Mutations in a minibinder against glycerol-3-phosphate cytidylyltransferase

Target, a bacterial glycerol-3-phosphate cytidylyltransferase: MKKYKVGYTTGVYDMFHIGHLNLLKKAKEQCEYLIVGVTTDSLCYQRKKKYPIICEIERIAIVKELRCVDEVVVQDNMDKLQAVIKYNVDVVFVGSDWKGTEAWNNYEKEFAKVGCSVVYLEHTDGISSSILRDRLNSGESALQ

Starting binder, 64 residues: NKMLEYFQEVRKQVIKNLKEYKRLAKKNKGKSKSNYDFYEDAVRISKKILKILTRAIKEEEAKQ

The predicted pose of the binder on its target:
């Protein structure tokens, strides 16, 4: 039995790479059912003033093919608590760079009120030094 | 053309990563099913992304 029943994580997943896959695999190791929210093109533009390279339809299709992903949903807003309630989420996964930030300390408190935990996942170094990382991860913080 | 150069650089990095994922998949075949499956997924997804990038590059070149 895995520690959590329903897990949730979000991302743009533009130009999907091994760093994305490693985080999703680590998330699935801790939950029985992993829901992944894929950020819409319009939400990306609203927050970052840039569209992803790959449109949301194709990004969703790529994430749906992953063995570690049980369900893909559309993320069209920044209200993580609404998603936690809507999908009956027991744990939210997020990259460990966010641990200890005011925003995620507040999320921990809010999610706890509805019985949802936050788990911070370590990044893979596979994308640390390239224009790919810079271009693909730029503005991801505005979406967390 | 700035967008074309960007797509070409991203594609080059995906190709480098794909080669490494193939090597790692081969290294784990018959030794670790979990690691083999992981790197085979990475290979499969990288090939899809290359196809998308190749199409985007062709479309961008057609604008020239």
């Amino acid at each position: 039995m895995k520690k959590y029943k329903v897990g949730y994580t979000t991302g743009v997943y533009d130009m999907f790479h091994i760093g994305h896959l490693n985080l999703l695999k680590k998330a699935k190791e801790q939950c029985e059912y992993l829901i992944v929210g894929v950020t819409t093109d319009s939400l990306c533009y609203q927050r970052k003033k840039k569209y992803p390279i790959i449109c949301e339809i194709e990004r969703i299709a790529i994430v749906k093919e992953l063995r570690c992903v049980d369900e893909v949903v559309v993320q069209d807003n920044m209200d993580k608590l609404q998603a936690v309630i809507k999908y009956n989420v027991d744990v939210v996964f997020v990259g460990s760079d966010w641990k200890g930030t005011e925003a995620w300390n507040n999320y921990e408190k809010e999610f706890a009120k509805v019985g949802c935990s936050v788990v911070y996942l370590e990044h893979t170094d596979g994308i640390s030094s390239s224009i790919l990382r810079d271009r693909l991860n730029s503005g991801e913080s505005a979406l967390q | 053309n700035k967008m074309l150069e960007y797509f070409q650089e991203v594609r080059k990095q995906v190709i480098k990563n794909l080669k490494e994922y193939k090597r790692l998949a081969k290294k784990n075949k018959g030794k670790s099913k979990s690691n083999y499956d992981f790197y085979e997924d990475a290979v499969r997804i990288s090939k899809k992304i290359l196809k998308i990038l190749t199409r985007a590059i062709k479309e961008e070149e057609a604008k020239q």

The site on the target has a hydrophobic floor made of loop residues Met15, Phe16, Ile53, Ile54 and Leu66 and helical residues Ile18, Leu21 and Ile62. Its charged residues include Lys25, Glu58, Glu65 and Arg67. The binder meets this surface with two helices. Every structure and effect described here is predicted, and none is measured.

Each variant is compared with the parent sequence, meaning the best design so far. All mutations are in the binder, and they are carried forward only where stated.

1. What would you expect from Arg55→Tyr? Expect weaker binding, most likely. In the parent sequence, Arg55 on helix 2 forms a salt bridge with target Glu58. The variant has no reliable modelled pose, but a neutral tyrosine cannot supply that charge pairing, which may explain the loss.

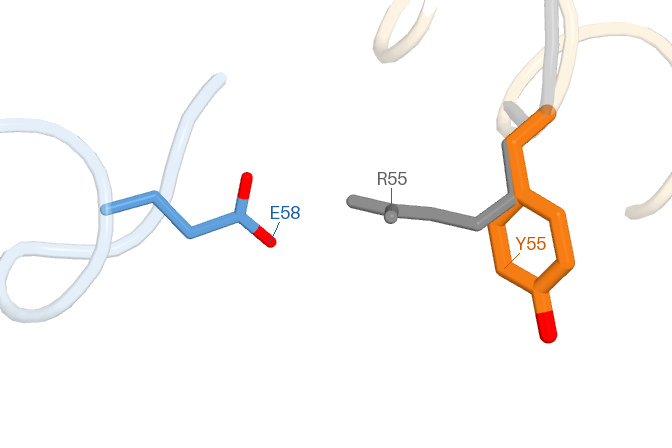
Arg55→Tyr overlaid on the parent pose, with the old side chain in gray, the new one in orange and target Glu58 in blue. Throughout, dashed lines are the polar contacts of just the one model drawn; the discussion ignores those that don't recur across predictions.

2. Would Tyr6→Asp with Tyr21→Trp compromise the binder's hold? Unlikely; the predicted hold stays about the same. On helix 1, Tyr6 rests against target Ile53, whereas aspartate finds no lasting partner. Tryptophan at 21 keeps the tyrosine's contact with target Ile18. The Tyr6 contact may be dispensable here, although the two mutations could also offset each other.

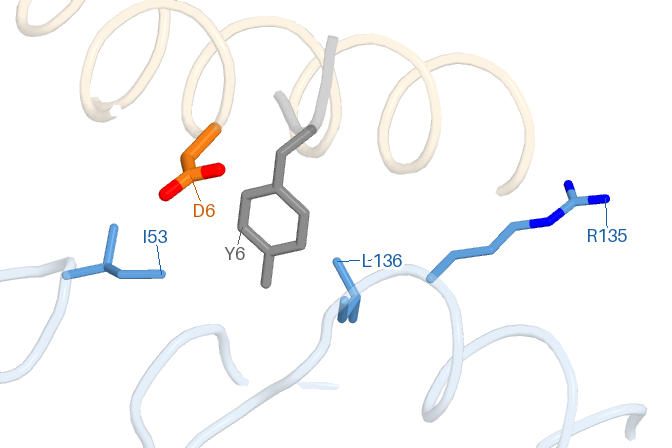
Tyr6→Asp with target Ile53, Arg135 and Leu136.

3. Is Asp37→Tyr bad news for binding? It is predicted to be neither good nor bad. Either side chain at this helix 2 position only grazes target Arg67, so little seems to be at stake. Elsewhere, binder Lys48 gains contact with target Ile62, while binder Val10 loses target Met15.

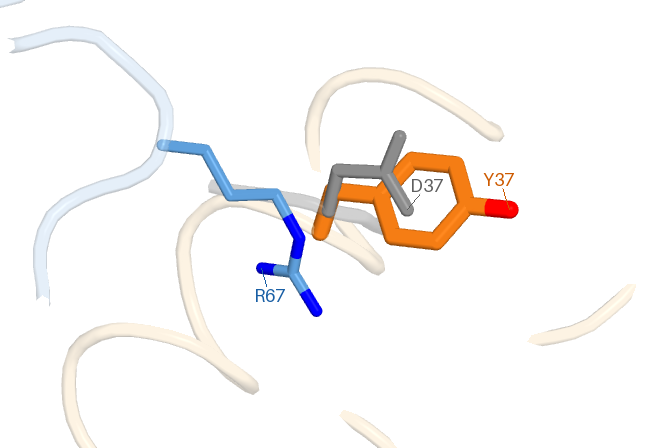
Asp37→Tyr with target Arg67.

4. True or false: with Val10→Gln and Ile45→Ala, the binder binds less well than the parent sequence. False; it is predicted to bind better, and both mutations are kept. Gln10 on helix 1 lies against target Met15, as valine did. On helix 2, Ile45 touches target Phe16, Ile62 and Leu66, while alanine reaches only Phe16. The binder shifts, bringing its Asp41 against target Leu21 and Arg67, though its Lys33 also nears that arginine's like charge. A smaller residue at 45 may let the helix settle differently, but this variant cannot divide the credit.

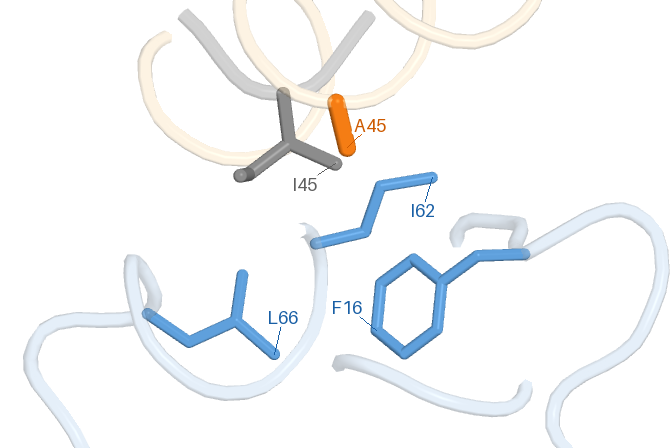
Ile45→Ala with target Phe16, Ile62 and Leu66.

5. What should happen with Tyr21→Ala? Expect much weaker binding. The tyrosine ring on helix 1 covers target Ile18, and without it the binder cannot be placed with confidence. A methyl group is probably too short to reach this hydrophobic patch.

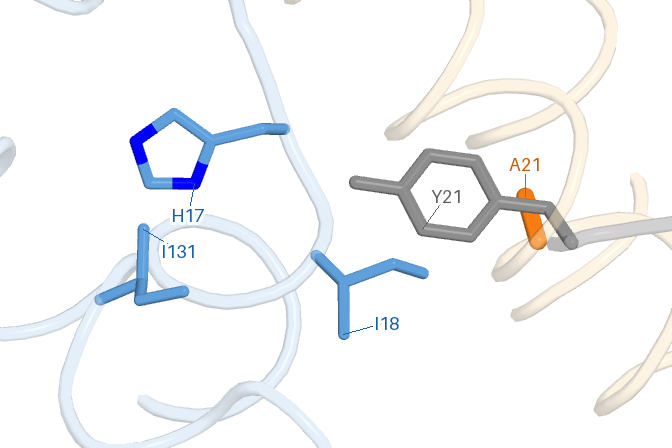
Tyr21→Ala with target His17, Ile18 and Ile131.

6. Would Ile52→Leu loosen the hold on the target? Yes, severely, according to the prediction. Ile52 on helix 2 fits against target Ile54 and Glu58, and the variant has no dependable pose. Leucine is the same size but branches farther from the backbone, which suggests that shape matters here as well as hydrophobicity.

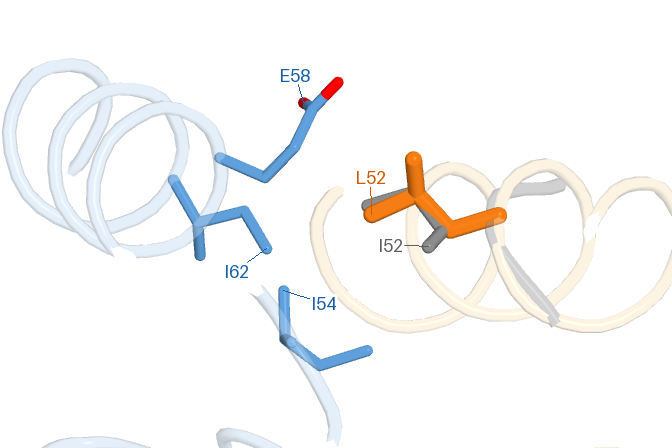
Ile52→Leu overlaid on the parent pose, with target Ile54, Glu58 and Ile62.

7. Is Phe7→Leu bad news for the binder? No, it is very good news: predicted binding improves greatly, and this becomes the parent sequence. Phe7 on helix 1 presses on target Ile53, which leucine only brushes. However, binder Met3 now meets that isoleucine, and binder Asp41 gains target Leu66. Removing the ring may allow a better fit elsewhere, though these contacts hardly explain so large a gain.

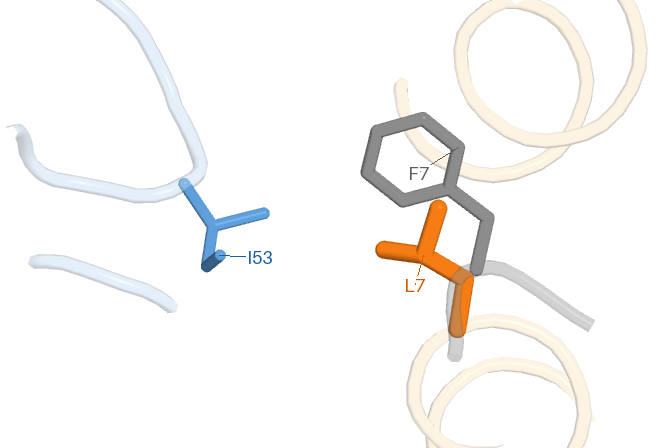
Phe7→Leu with target Ile53.

8. True or false: Asp41→Trp leaves the binder weaker than the parent sequence. True, and by a wide predicted margin. Asp41 on helix 2 nestles against target Leu66 and Arg67, forming a salt bridge with the arginine and a hydrogen bond to its backbone. No convincing pose emerges with tryptophan, which lacks the charge and is probably too bulky.

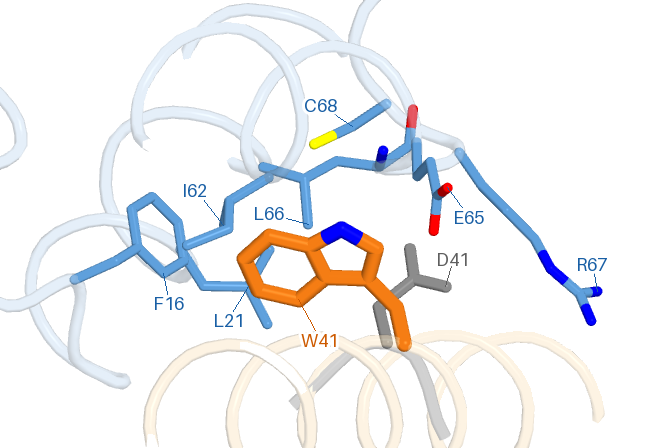
Asp41→Trp overlaid on the parent pose, with target residues including Leu21, Leu66 and Arg67.

9. What would you expect if Asp41→Thr and Lys48→Arg were applied together? Expect far weaker binding. Besides the Asp41 network, this disturbs Lys48 on helix 2, which lies along target Ile62 and pairs with target Glu65. The variant's placement is uncertain. Arginine retains a charge while threonine loses one, so position 41 is the likelier cause, but neither mutation is isolated.

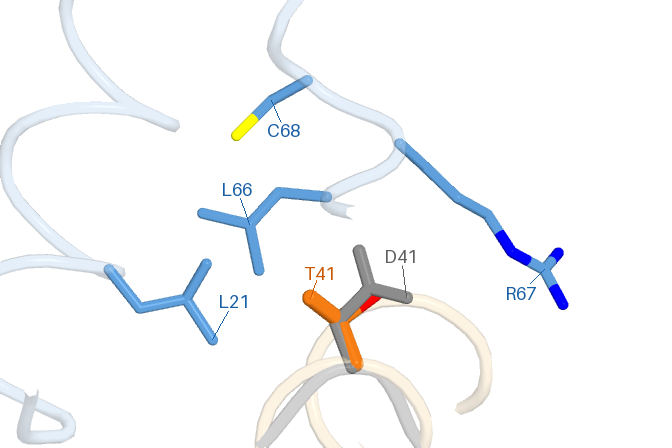
Asp41→Thr overlaid on the parent pose, with target Leu21, Leu66, Arg67 and Cys68.

10. Would Gln10→Val compromise the hold? Yes, the modelled hold is much weaker. Glutamine rests on target Met15, whereas the shorter valine only skims target Met15 and Leu132. Binder Tyr6 gains target Arg135, but packing is lost between binder Met3 and target Ile53, and between binder Asp41 and target Arg67. This reversal shows that Gln10 matters in its own right in this parent sequence, perhaps through its longer reach.

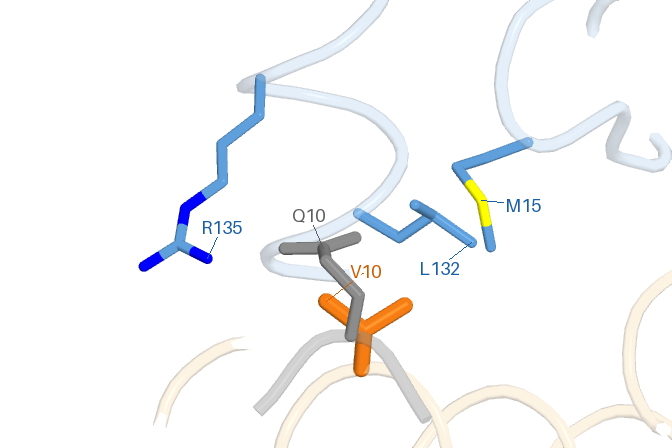
Gln10→Val with target Met15, Leu132 and Arg135.

11. Are Val14→Lys and Ile49→Tyr bad news for binding? Yes, the prediction is very bad news. Val14 on helix 1 has no stable target contact, while Ile49 on helix 2 sits against target Phe16 and Ile62. The variant yields no trustworthy pose. Tyrosine may crowd the hydrophobic floor, or lysine may disturb the binder's own packing.

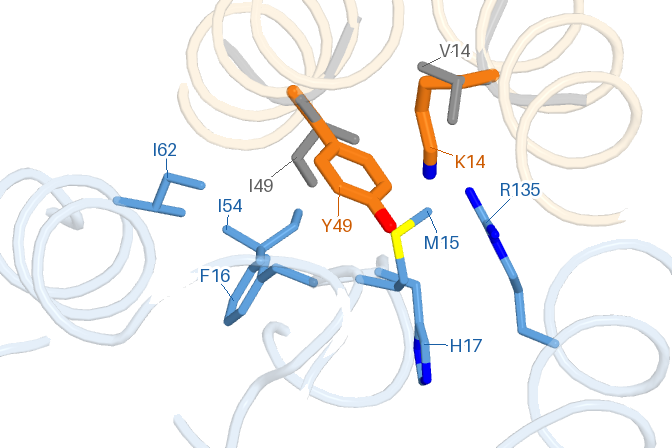
Ile49→Tyr and Val14→Lys overlaid on the parent pose, with target residues including Met15, Phe16 and Ile62.

12. True or false: with Asp41→Ser, the binder no longer matches the parent sequence. True; computed binding is far weaker, and the pose is uncertain. Serine is small and can form hydrogen bonds, so crowding is an unlikely cause. It probably lacks the reach and charge with which aspartate engages target Arg67.

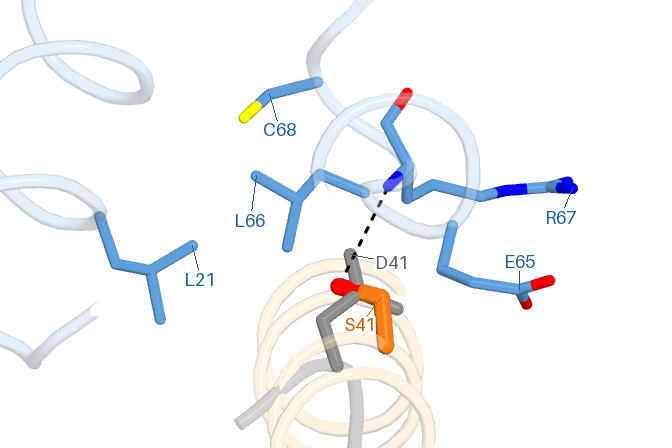
Asp41→Ser with target Leu21, Glu65, Leu66, Arg67 and Cys68.

13. What would you expect of Phe38→Gly? Expect weaker binding. Phe38 on helix 2 leans on target Leu21 and Lys25, while glycine scarcely reaches Leu21. Binder Met3 and Gln10 also lose target Ile53 and Met15, respectively. Both the missing ring and glycine's tendency to destabilize helices could contribute.

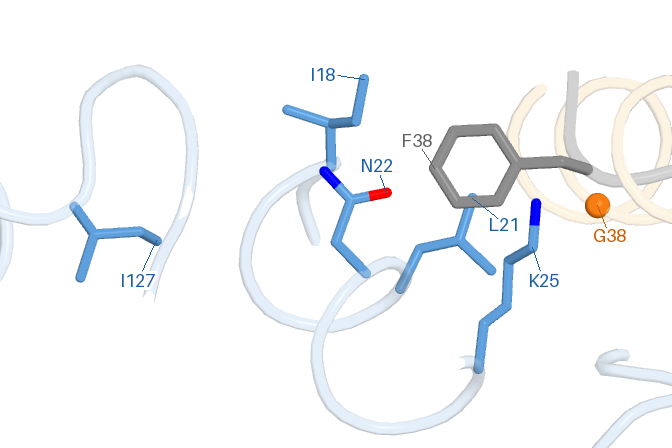
Phe38→Gly with target Ile18, Leu21, Asn22, Lys25 and Ile127.

14. Would Ile49→Leu weaken the hold? Unlikely; the predicted hold tightens, and the mutation is carried forward. Isoleucine touches target Phe16 and Ile62, and leucine keeps only the latter. Along helix 2, Asp41 gains a hydrogen bond to the backbone of target Cys68, Arg44 meets target Arg67, and Lys48 meets target Ala61. Binder Asp37 and Asp41 give up salt bridges to target Arg67, and Asp37 also loses its packing there. The benefit may therefore come from how the whole helix sits.

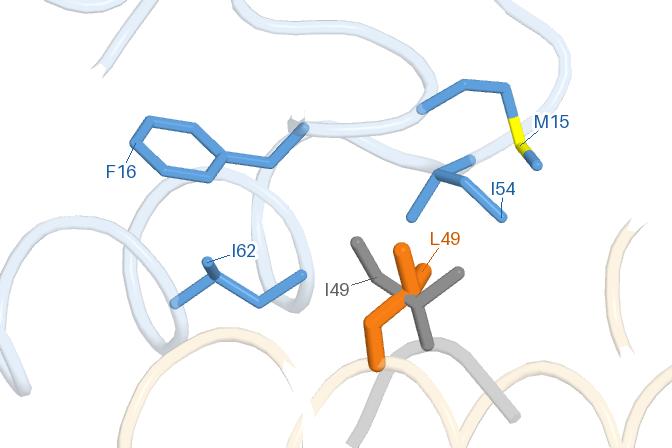
Ile49→Leu with target Met15, Phe16, Ile54 and Ile62.

15. Is the pair Tyr21→Glu and Ser34→Glu bad news? Yes, binding is predicted to fall. Tyr21 covers target Ile18 and Ile131, which glutamate hardly touches. On helix 2, Glu34 replaces serine's hydrogen bond to target Lys25 with a salt bridge, but approaches the like charge of target Glu29. Target Arg67 trades packing with binder Asp41 and Arg44 for a salt bridge to binder Asp37, and the bond to target Cys68 disappears. Losing the ring is a plausible cause, given variant 5, though Glu34 may share the blame.

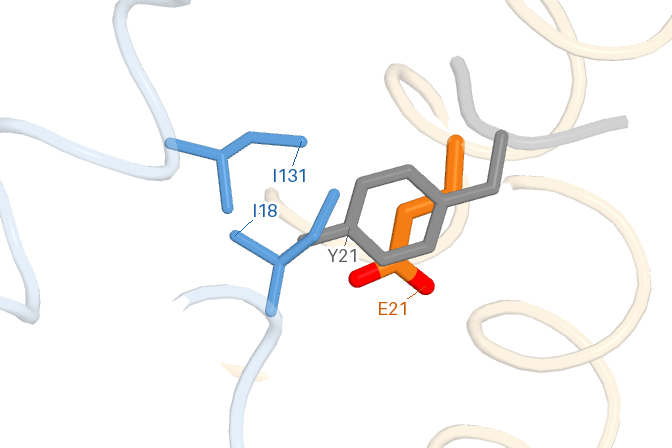
Tyr21→Glu with target Ile18 and Ile131.

16. True or false: the Asp41→Tyr variant binds less well than the parent sequence. True; it is expected to bind far less well. Aspartate now tucks against target Leu21, Leu66 and Arg67 and bonds to the backbone of target Arg67 and Cys68. Tyrosine gives no credible pose. As with the other replacements here, the likely problem is the loss of a compact carboxylate suited to that loop.

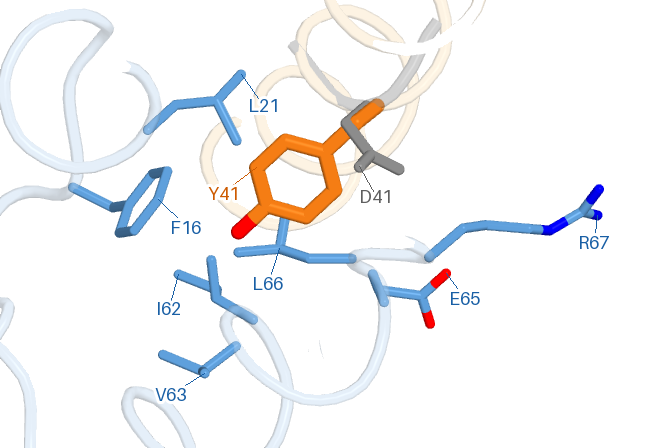
Asp41→Tyr overlaid on the parent pose, with target residues including Leu21, Leu66 and Arg67.

17. What should follow from Phe38→Trp with Arg44→Glu? Expect much weaker binding. Tryptophan keeps the phenylalanine's contacts with target Ile18, Asn22 and Lys25 but loses Leu21. Binder Arg44 lies against target Glu65 and Arg67 and bonds to the Glu65 backbone. Glutamate might seem a better partner for that target arginine, yet it makes no persistent contact. Binder Asp41 also loses target Leu66 and Cys68, and binder Lys48 loses its salt bridge. New links from binder Tyr21 to the target Ile18 backbone and from binder Asp37 to target Arg67 apparently cannot compensate. Either mutation could be responsible.

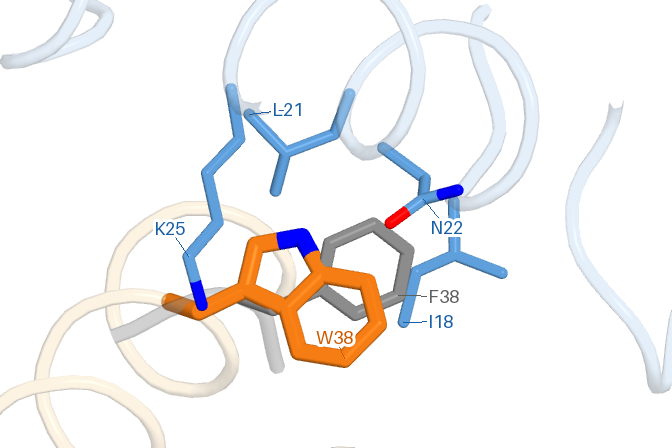
Phe38→Trp with target Ile18, Leu21, Asn22 and Lys25.

18. Would Ala45→Gln compromise the hold? Yes, a large loss is predicted. Alanine sits against target Phe16, and with glutamine the binder has no well-defined placement. A longer, polar side chain probably fits poorly into this close hydrophobic space.

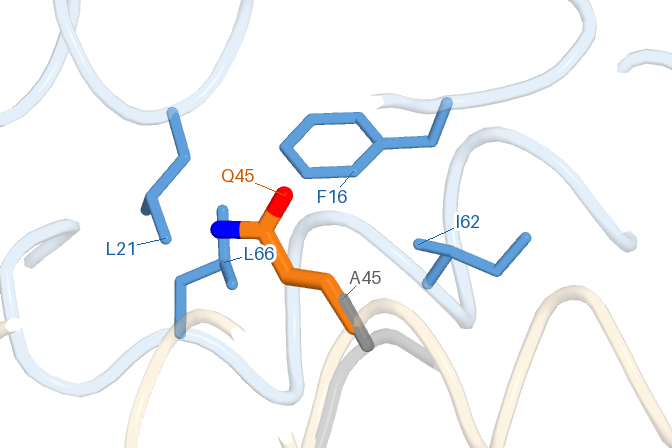
Ala45→Gln overlaid on the parent pose, with target Phe16, Leu21, Ile62 and Leu66.

The best design overall is variant 14, which carries Phe7→Leu, Val10→Gln, Ile45→Ala and Ile49→Leu. It is predicted to bind far better than the starting binder, and its interface is modelled with confidence.

Final binder: NKMLEYLQEQRKQVIKNLKEYKRLAKKNKGKSKSNYDFYEDAVRASKKLLKILTRAIKEEEAKQ

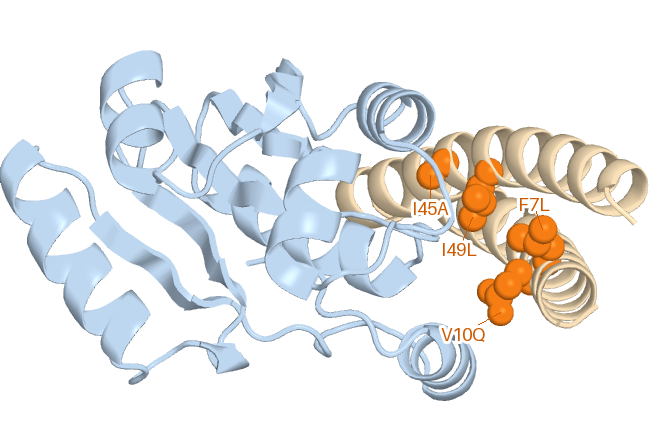
The final complex, with the target in pale blue, the binder in pale orange and the side chains that differ from the start as orange spheres.

For this target, the predictions favor a closely fitted helix 2. The clearest preference is for aspartate at 41, facing the backbone of target Arg67 and Cys68. Over the hydrophobic floor they favor phenylalanine at 38, a small alanine at 45, leucine at 49 and isoleucine at 52, where even the branching matters. Arginine at 55 suits target Glu58. Binder Arg44 and Lys48 engage target Glu65, although neither is tested alone. On helix 1, the predictions favor leucine at 7, glutamine at 10 against target Met15, and an aromatic ring at 21 over target Ile18.

They disfavor replacing binder Asp41, stripping the rings from 21 or 38, removing the charge at 55, or putting a long polar side chain at 45. On the weaker evidence of paired mutations, a bulky ring at 49 and an acid at 44 are also best avoided.